Interviewer: The target is a RAMA domain-containing protein from Actinomadura: MIGFGDDPNSVLRRLAGLNATVSPRVGNRVEDQPNEHKDGKLLPLIEAGRLRAGDMLIWRRPRKKETYRATVTERGCIRLEDGEVFTDPSPAAAKLAGQQTNGWDAWKFDGTKLNDLK

The starting design is an antibody Fv: VH: EVQLVESGGGLVQPGGSLRLSCAASGFTITSYLMHWVRQAPGKGLEWVAYISAKDDETDYADSVKGRFTISADTSKNTAYLQMNSLRAEDTAVYYCARSEDTDDDDDPLYFDYWGQGTLVTVSS VL: DIQMTQSPSSLSASVGDRVTITCRASQDIMRQLAWYQQKPGKAPKLLIYSASTLQSGVPSRFSGSGSGTDFTLTISSLQPEDFATYYCQQYWSLPLTFGQGTKVEIK

Predicted structure:
Amino acid sequence: MIGFGDDPNSVLRRLAGLNATVSPRVGNRVEDQPNEHKDGKLLPLIEAGRLRAGDMLIWRRPRKKETYRATVTERGCIRLEDGEVFTDPSPAAAKLAGQQTNGWDAWKFDGTKLNDLK
Amino acid sequence: EVQLVESGGGLVQPGGSLRLSCAASGFTITSYLMHWVRQAPGKGLEWVAYISAKDDETDYADSVKGRFTISADTSKNTAYLQMNSLRAEDTAVYYCARSEDTDDDDDPLYFDYWGQGTLVTVSS
Amino acid sequence: DIQMTQSPSSLSASVGDRVTITCRASQDIMRQLAWYQQKPGKAPKLLIYSASTLQSGVPSRFSGSGSGTDFTLTISSLQPEDFATYYCQQYWSLPLTFGQGTKVEIK
């Protein structure tokens, strides 16, 4: 399940970033991950070379004093820190914010909105 | 043309109060975050407070919490800083500044426009 | 709170010199960093945001670089009008914090 087509520096940066953010929740790594193997909305960006599996996405909310992290899965889904996998960035953001949220604008890779990677 | 004009500075005794105004033109304050940033004589810059005039959300630096109140009057396109229980260390030039307000809360909290500043001197 | 440390606190340079000012954050702020220029008696003026993006109307001799904790403002060929104090500012989190400033003096 691990893609290793990348150059060594790219892979090392992704893995270093992931060590802090991809730890599964205590209790159940395999609990209810039905979307993990589905094609996600980020898959076209992976195919275009603009994202890679394992890339860390960040959404900071400085006025709420919160910062959210997630990872891109092999099939272009988004995995939250609690291990839950979403096929679409917007429901993932909405879960964290507790309200309807445009995840294509909220989630950023290296400071760039997902919407701007299209 | 974007302009921010501060007023209301002056000399005040310790323990006194003062209200600063920041009149904005060339944009609507409900579309931005409005900030106060101060600079003590010969010193650096210190962020003081912000307000979202759209929803009245505010935050303050710890050094002024409980003594200063930021507010906005959208009908006058003006932000205010009410300063109470003033201390000598509050002596500074007070600048009004703005930053963009974004829908995703990932706000770019830097200041593209500043006013000219108004001097507050707190002295016996 | 995120502490911003500038270096040097002051420098003297000649017109035409390359000037480099550094700013270090006490934690990772990615690229959430701005640079300002302030001349005596004037408000600060935004030069650079997002670590390296030049504000409209700012001369191209100004550039910024860095990400994470270490950032640099460079003036490629110092001009007489660049005599000023320069401040970095992080906007990763509240409270917003500034470096102590770097005074650039013309020899």
């Amino acid at each position: 399940m691990i893609g290793f087509g990348d150059d060594p520096n790219s892979v090392l940066r992704r893995l270093a970033g992931l060590n802090a953010t991809v730890s599964p929740r205590v209790g159940n790594r395999v609990e209810d991950q039905p979307n993990e193997h589905k094609d996600g909305k980020l898959l076209p960006l992976i195919e275009a070379g603009r994202l890679r599996a394992g890339d860390m996405l960040i959404w900071r909310r400085p006025r709420k004093k919160e910062t959210y992290r997630a990872t891109v899965t092999e099939r272009g889904c988004i995995r939250l820190e609690d291990g839950e996998v979403f096929t679409d960035p917007s429901p993932a953001a909405a879960k964290l914010a507790g309200q309807q949220t445009n995840g294509w604008d909220a989630w950023k890779f290296d400071g760039t909105k997902l919407n701007d990677l299209k | 043309e974007v302009q921010l004009v501060e007023s209301g500075g002056g000399l005040v005794q310790p323990g006194g109060s003062l209200r600063l105004s920041c009149a904005a033109s060339g944009f609507t304050i409900t579309s931005y975050l409005m900030h106060w940033v101060r600079q003590a004589p010969g010193k650096g810059l210190e962020w003081v407070a912000y307000i979202s005039a759209k929803d009245d959300e505010t935050d303050y630096a710890d050094s002024v919490k409980g003594r200063f109140t930021i507010s906005a009057d959208t009908s006058k396109n003006t932000a205010y800083l009410q300063m109470n229980s003033l201390r000598a260390e509050d002596t500074a030039v007070y600048y009004c500044a703005r930053s963009e307000d974004t829908d995703d809360d990932d706000d770019p909290l830097y200041f593209d426009y500043w006013g000219q500043g108004t001097l507050v001197t707190v002295s016996s | 709170d995120i502490q911003m440390t500038q270096s040097p606190s002051s420098l003297s340079a000649s017109v035409g010199d390359r000037v480099t000012i550094t700013c270090r954050a006490s934690q990772d702020i990615m690229r959430q960093l701005a640079w300002y220029q302030q001349k005596p008696g004037k408000a600060p003026k935004l030069l650079i945001y997002s670590a390296s993006t030049l504000q409209s109307g700012v001369p191209s001799r100004f550039s910024g670089s860095g990400s994470g904790t270490d950032f640099t403002l460079t003036i490629s060929s110092l001009q007489p009008e660049d005599f000023a104090t320069y401040y970095c500012q992080q906007y990763w989190s509240l409270p917003l914090t500034f470096g102590q400033g770097t005074k650039v003096e013309i020899k």

How does it sit?

Designer: Its acidic CDR-H3 lies against a basic stretch of the target, R60, R61 and R63, and reaches K108. HC L33, HC Y50 and LC L94 also gather around R63, while CDR-L1 meets D110. HC and LC mark the heavy and light chains, each numbered sequentially; unprefixed residues are the target's. Every structure and binding effect here is computed, and none is measured.

Interviewer: The first trial is HC L33F+T102M+D106L. HC L33 rests against R63, HC T102 grazes it, and HC D106 forms salt bridges with R60 and K108. Does this reduce affinity?

Designer: Yes, predicted affinity falls sharply, and the variant has no reliable placement. Leucine cannot make those salt bridges, and phenylalanine may crowd R63, but their effects can't be separated. The start remains the working design.

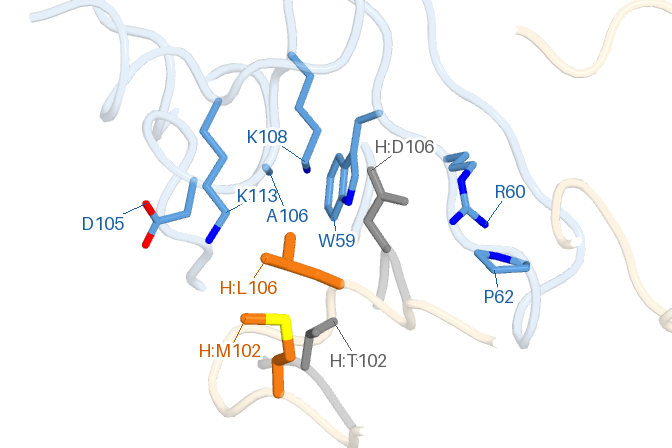
HC D106L+T102M near target R60 and K108, overlaid on the earlier pose, with old side chains gray, new ones orange and target residues blue. Dashes in these pictures mark polar contacts in a single prediction; the text follows the consensus of the predictions, so the two can differ.

Interviewer: Take HC S52Q+D104H+D105Y. HC S52 brushes R63, HC D104 contacts W59, A106 and K108, and HC D105 pairs with R61. Harmful or helpful?

Designer: Helpful, in the prediction, so this becomes the working design. The pose shifts: HC H104 lies against R61 and K64, while HC Y105 hydrogen-bonds through its backbone to W59 and covers T101, N102 and target D105. HC Q52 still only brushes R63. Added packing may outweigh the lost salt bridges.

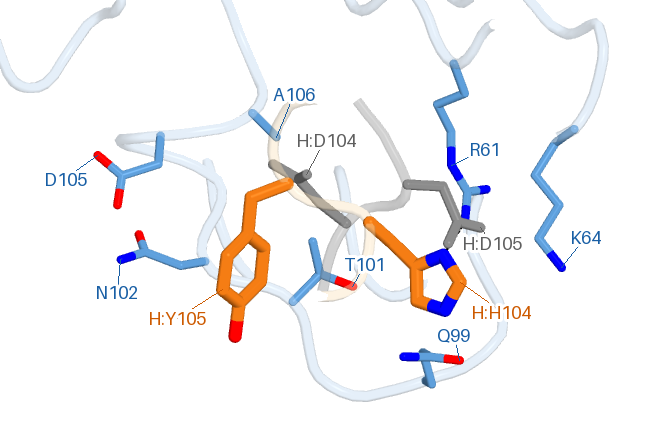
HC D105Y+D104H near target R61, T101 and N102, with the old binder overlaid on the new pose.

Interviewer: I'm considering ordering HC E57Q+Y105L+D106Q. HC E57 pairs with R63, HC Y105 covers T101 and N102, and HC D106 now pairs with K108 and K113. Better or worse binding?

Designer: Neither; it's predicted to be about the same, and isn't adopted. HC Q57 hydrogen-bonds to R63, HC Q106 to K108 and target backbone, and HC L105 touches target D105 and A106. These contacts may offset the lost charge pairs.

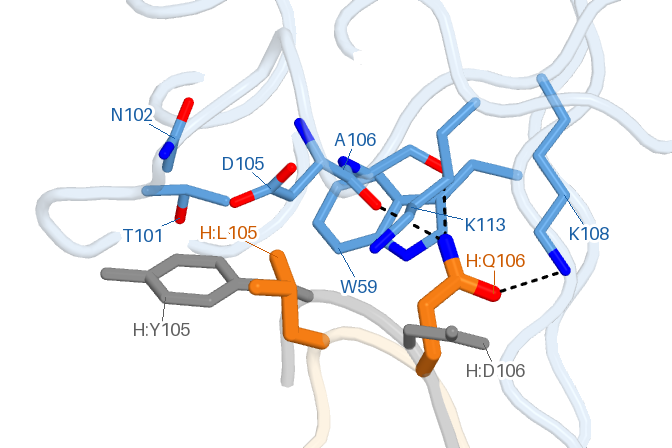
HC Y105L+D106Q near target N102, A106 and K108.

Interviewer: HC D103 skims Q99, LC M30 contacts I58 and D110, and LC S93 hydrogen-bonds to R60. Classify binding after HC D103S + LC M30A+S93I.

Designer: Greatly decreased, as modelled. HC S103 gains a backbone bond to R61, but alanine loses the methionine's packing, isoleucine cannot hydrogen-bond as serine did, and LC W92 leaves T67. The light chain's grip probably loosens.

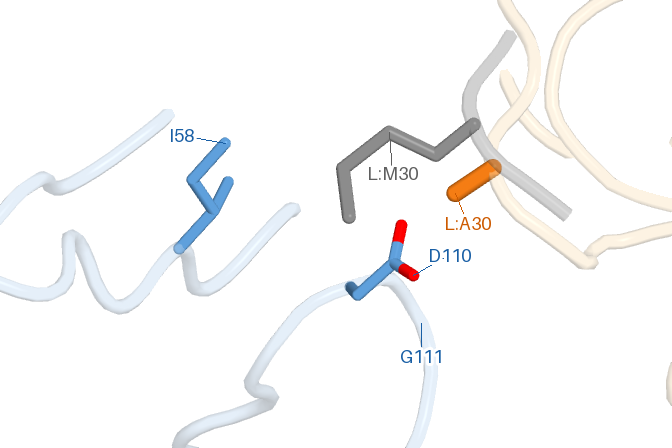
LC M30A near target I58, D110 and G111.

Interviewer: HC L33 touches R63, HC Y105 covers T101 and N102, and LC S93 bonds to R60. Does HC L33D+Y105H + LC S93W reduce affinity?

Designer: Yes, heavily, by the prediction. No dependable pose emerges, so contacts can't explain it. Offering R63 another acid evidently isn't enough in this combination.

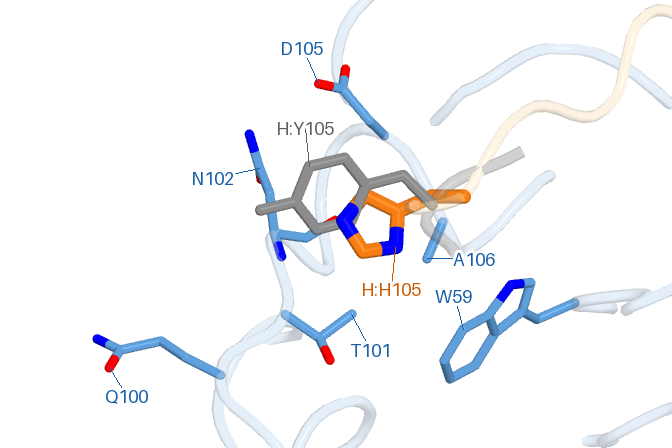
HC Y105H near target W59, T101 and N102.

Interviewer: Next is HC Y105W + LC M30L+R31Y. The tyrosine covers T101, N102 and target D105, the methionine meets I58 and D110, and the arginine touches G111. Harmful or helpful?

Designer: Harmful, as computed. HC W105 packs against W59, T101 and N102 but loses target D105. LC L30 keeps only I58, and LC Y31 reaches K108 and G111. The lost contacts may matter, though no single change can be blamed.

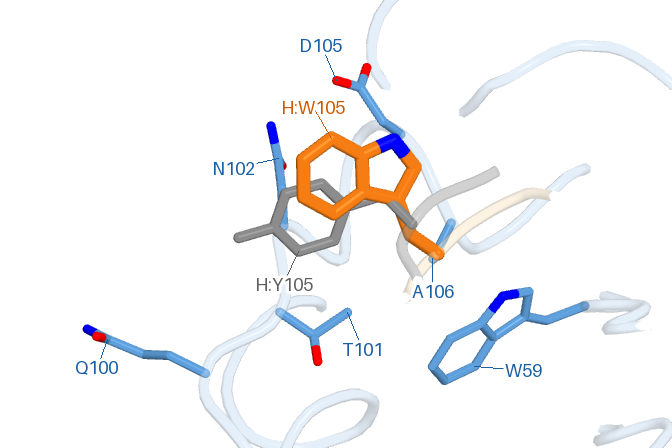
HC Y105W near target W59, T101 and N102.

Interviewer: Suppose I order HC D106W+D107E + LC R31Y. HC D106 pairs with K108 and K113, HC D107 contacts P62 and pairs with R63, and LC R31 touches G111. Better or worse?

Designer: Better; predicted binding improves, and this is now the working design. HC W106 spreads across I58, W59, R60 and K108 and hydrogen-bonds to A106's backbone. HC E107 keeps P62 and a bond to R63's backbone, without the salt bridge. LC Y31 hydrogen-bonds to D110. The indole plausibly suits the long hydrocarbon stems of arginine and lysine, though the credit belongs to the whole set.

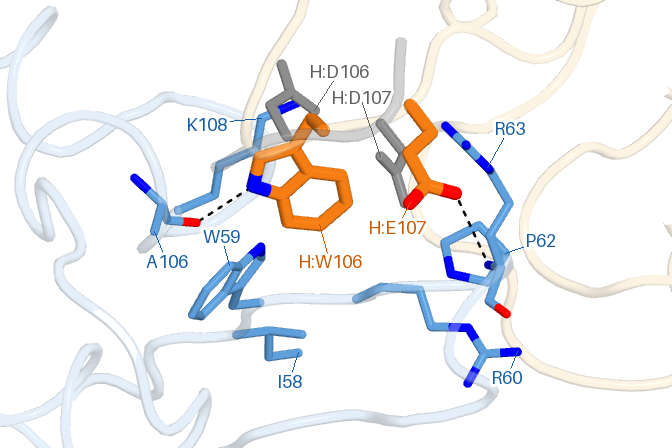
HC D106W+D107E near target I58, R60, R63 and K108.

Interviewer: Classify HC L33W+W106Q + LC L94E. Both leucines lie against R63, and the tryptophan spans I58 to R60, plus K108.

Designer: Predicted binding is greatly decreased, with no trustworthy pose. Glutamine was tolerated at HC 106 earlier, but here it replaces a broad ring while R63's surroundings are also rebuilt. Either could be costly.

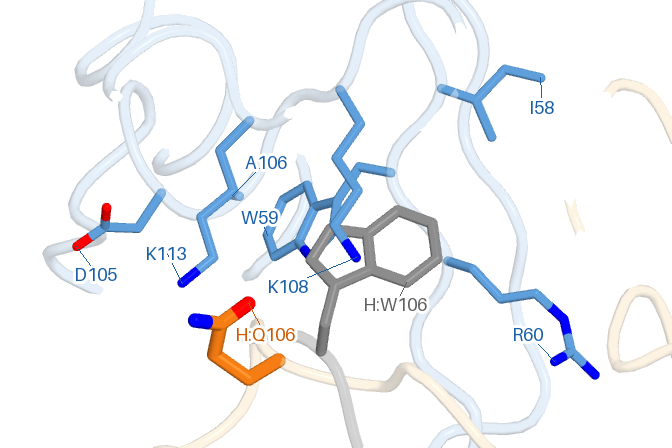
HC W106Q near target I58, R60 and K108.

Interviewer: HC D103 has no lasting contact, HC E107 holds P62 and R63, and LC S93 bonds to R60. Does HC D103P+E107D + LC S93D reduce affinity?

Designer: Yes, the computed affinity drops. Yet HC D107 and LC D93 gain salt bridges to R63 and R60, and HC P103 makes a backbone bond to R61. HC E107's bond to R63's backbone is lost, as is HC Y105's packing on W59, so fit may matter more than extra charge pairs.

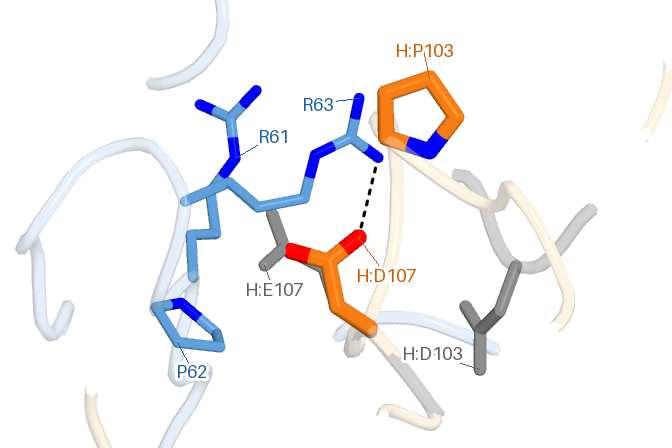
HC E107D+D103P near target R61, P62 and R63, with the old binder overlaid on the new pose.

Interviewer: Consider HC Y50N+W106S + LC W92D. HC Y50 lies against R63, and both tryptophans against R60. Harmful or helpful?

Designer: Very harmful, in the prediction, and the placement is uncertain. Small polar groups replace the aromatic rings, probably stripping the arginines of flat surfaces to rest on.

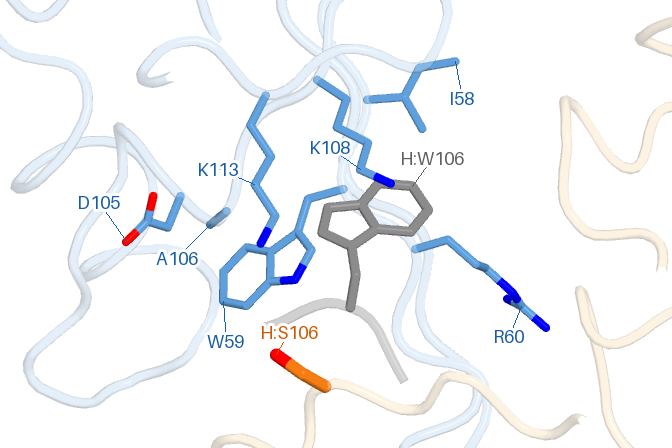
HC W106S near target I58, R60 and K108, overlaid on the earlier pose.

Interviewer: What about ordering HC Y105D+W106D+E107D? Those residues now line the target from I58 to R63 and reach N102 and K108. Better or worse?

Designer: Much worse; predicted binding drops. With the starting aspartates restored, the pose shifts. HC D105 has no persistent contact, HC D106 only pairs with K108, and HC D107 only touches P62. LC Y31 also loses D110. Charge alone seems a poor substitute for this packing.

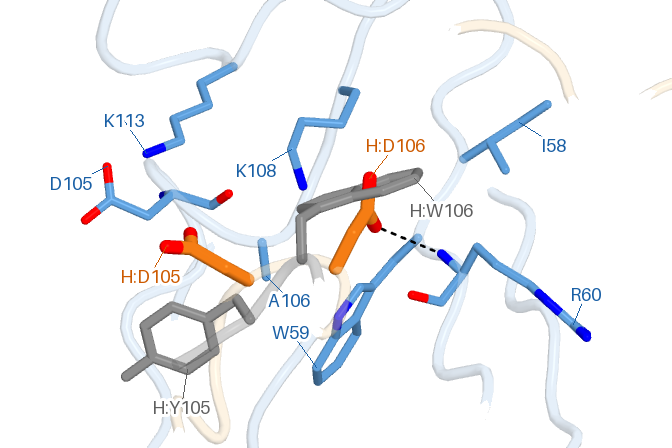
HC W106D+Y105D near target W59, R60 and K108.

Interviewer: HC L33 touches R63, HC D101 pairs with it, and HC Y105 fits between W59 and N102. Classify HC L33S+D101E+Y105W.

Designer: Sharply decreased, by the prediction, with no settled pose to explain why. Glutamate keeps the charge but changes its reach, and serine offers less packing, so R63's niche may be disturbed.

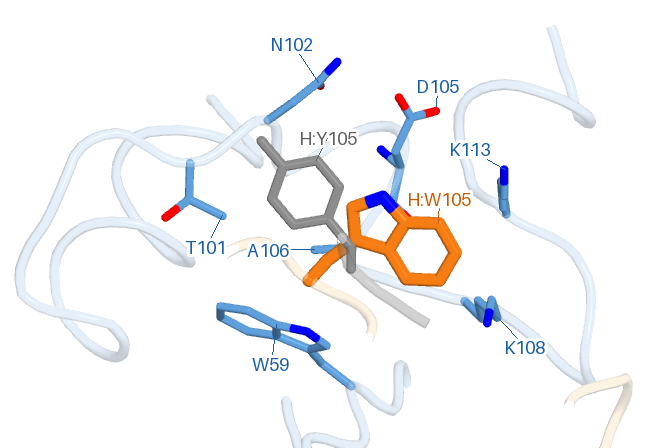
HC Y105W near target W59, N102 and A106.

Interviewer: HC Y50 touches R63, HC D103 has no regular partner, and HC Y105 covers W59, T101 and N102. Does HC Y50M+D103Y+Y105V reduce affinity?

Designer: Yes, a large drop is predicted. HC M50 still touches R63, and HC Y103 only grazes it. HC V105 keeps the backbone bond to W59 but packs only against target D105 and A106. Lost reach may contribute, although leucine made similar contacts in a neutral trial, so the other changes may matter too.

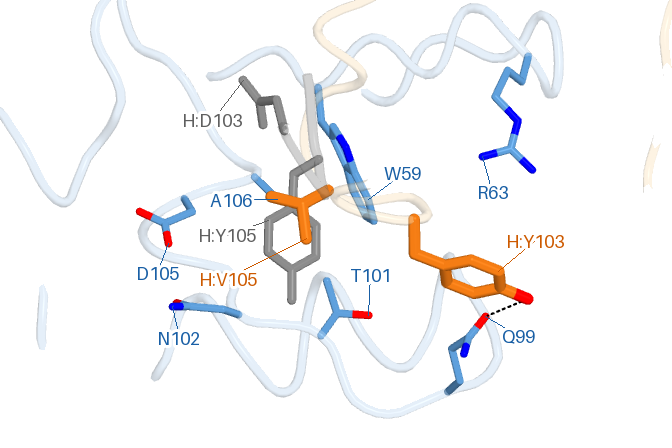
HC Y105V+D103Y near target W59, R63 and N102.

Interviewer: Try HC L33F+Y105Q + LC S93L. The old residues contact R63, the W59 and N102 patch, and R60, respectively. Harmful or helpful?

Designer: Harmful, as modelled. HC F33 still touches R63, but HC D101 and HC E107 lose their hold on it. HC Q105 misses T101 and N102, and LC L93 trades R60 for K65. HC K65 also nears target K65, a likely repulsion. HC Q52's new bond to R63 apparently doesn't compensate.

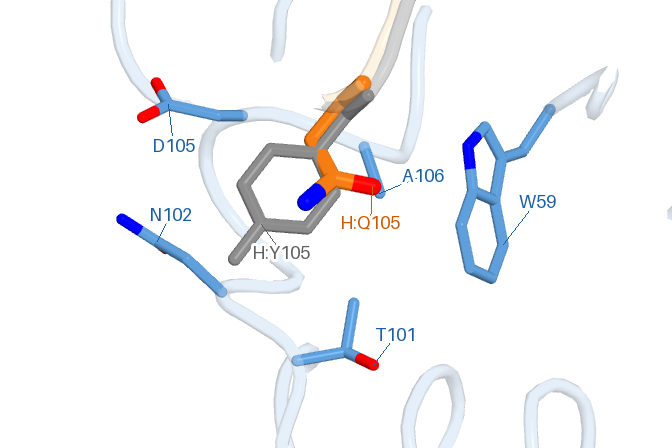
HC Y105Q near target W59, T101 and N102.

Interviewer: I could order HC L33E+Y105S+E107L. HC L33 and HC E107 flank R63, and HC Y105 covers W59 and N102. Better or worse?

Designer: Far worse, the prediction says, and no convincing pose appears. Serine lacks the ring's surface, and leucine's side chain cannot bond to R63's backbone; both are possible causes.

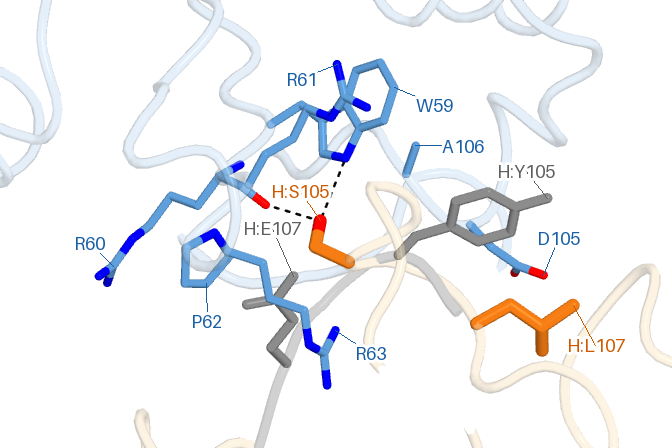
HC Y105S+E107L near target W59, P62 and R63.

Interviewer: HC D101 pairs with R63, HC Y105 reaches N102, and LC S93 bonds to R60. Classify HC D101G+Y105Q + LC S93L.

Designer: Strongly decreased, as computed, without a reliable pose. The latter two changes still allowed a pose alongside HC L33F, hinting that HC D101 helps anchor R63 or shape the loop.

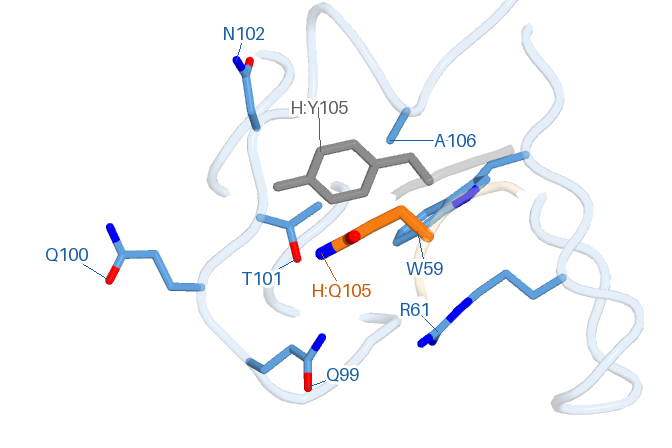
HC Y105Q near target W59, T101 and N102, overlaid on the earlier pose.

Interviewer: HC Y105 covers W59 and N102, HC E107 holds P62 and R63, and LC Y31 bonds to D110. Does HC Y105W+E107S + LC Y31A reduce affinity?

Designer: Yes, predicted affinity falls steeply, and the pose is unresolved. Shortening the glutamate and the light-chain tyrosine probably removes support at separate sites, so the tryptophan's share is unclear.

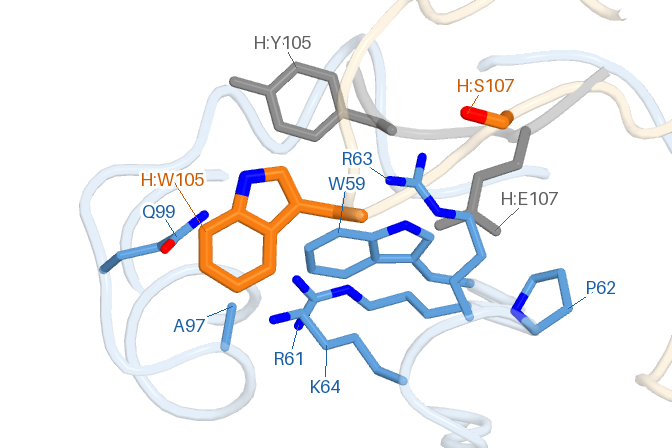
HC Y105W+E107S near target W59, P62 and R63, overlaid on the earlier pose.

Interviewer: Which design comes out best overall?

Designer: The one carrying HC S52Q+D104H+D105Y+D106W+D107E + LC R31Y. It is predicted to bind far better than the start, with a confidently modelled interface: VH: EVQLVESGGGLVQPGGSLRLSCAASGFTITSYLMHWVRQAPGKGLEWVAYIQAKDDETDYADSVKGRFTISADTSKNTAYLQMNSLRAEDTAVYYCARSEDTDHYWEPLYFDYWGQGTLVTVSS VL: DIQMTQSPSSLSASVGDRVTITCRASQDIMYQLAWYQQKPGKAPKLLIYSASTLQSGVPSRFSGSGSGTDFTLTISSLQPEDFATYYCQQYWSLPLTFGQGTKVEIK

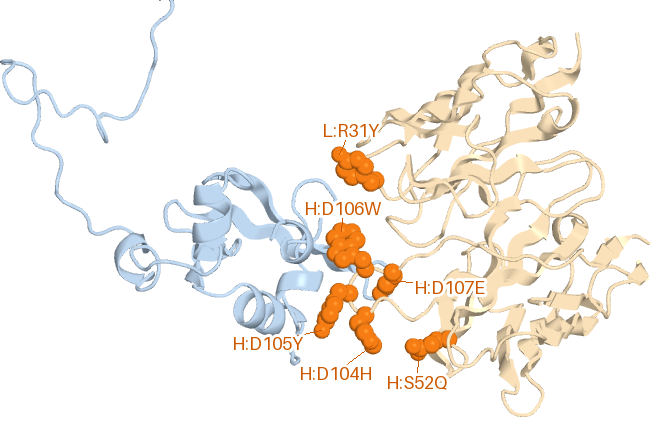
The whole final complex, target pale blue and binder pale orange, with side chains that differ from the start as orange spheres.

Interviewer: What does this target want from a binder?

Designer: The predictions favor aromatic packing supported by well-placed acids. In CDR-H3, that means HC Y105 over W59, T101 and N102, HC W106 across I58, R60 and K108, and HC E107 and HC L109 at P62. Around R63, they favor keeping HC L33, HC Y50 and LC L94 for packing, with HC E57 and HC D101 supplying charge; HC D59 pairs with K65. LC W92 and the small, polar LC S93 hold R60, while LC M30 meets I58 and LC Y31 meets D110.

They disfavor trading those rings for small or acidic residues, rebuilding R63's surroundings, or adding acids simply because the target is basic. Since changes always come in groups, these preferences are firmer for combinations than for any single position.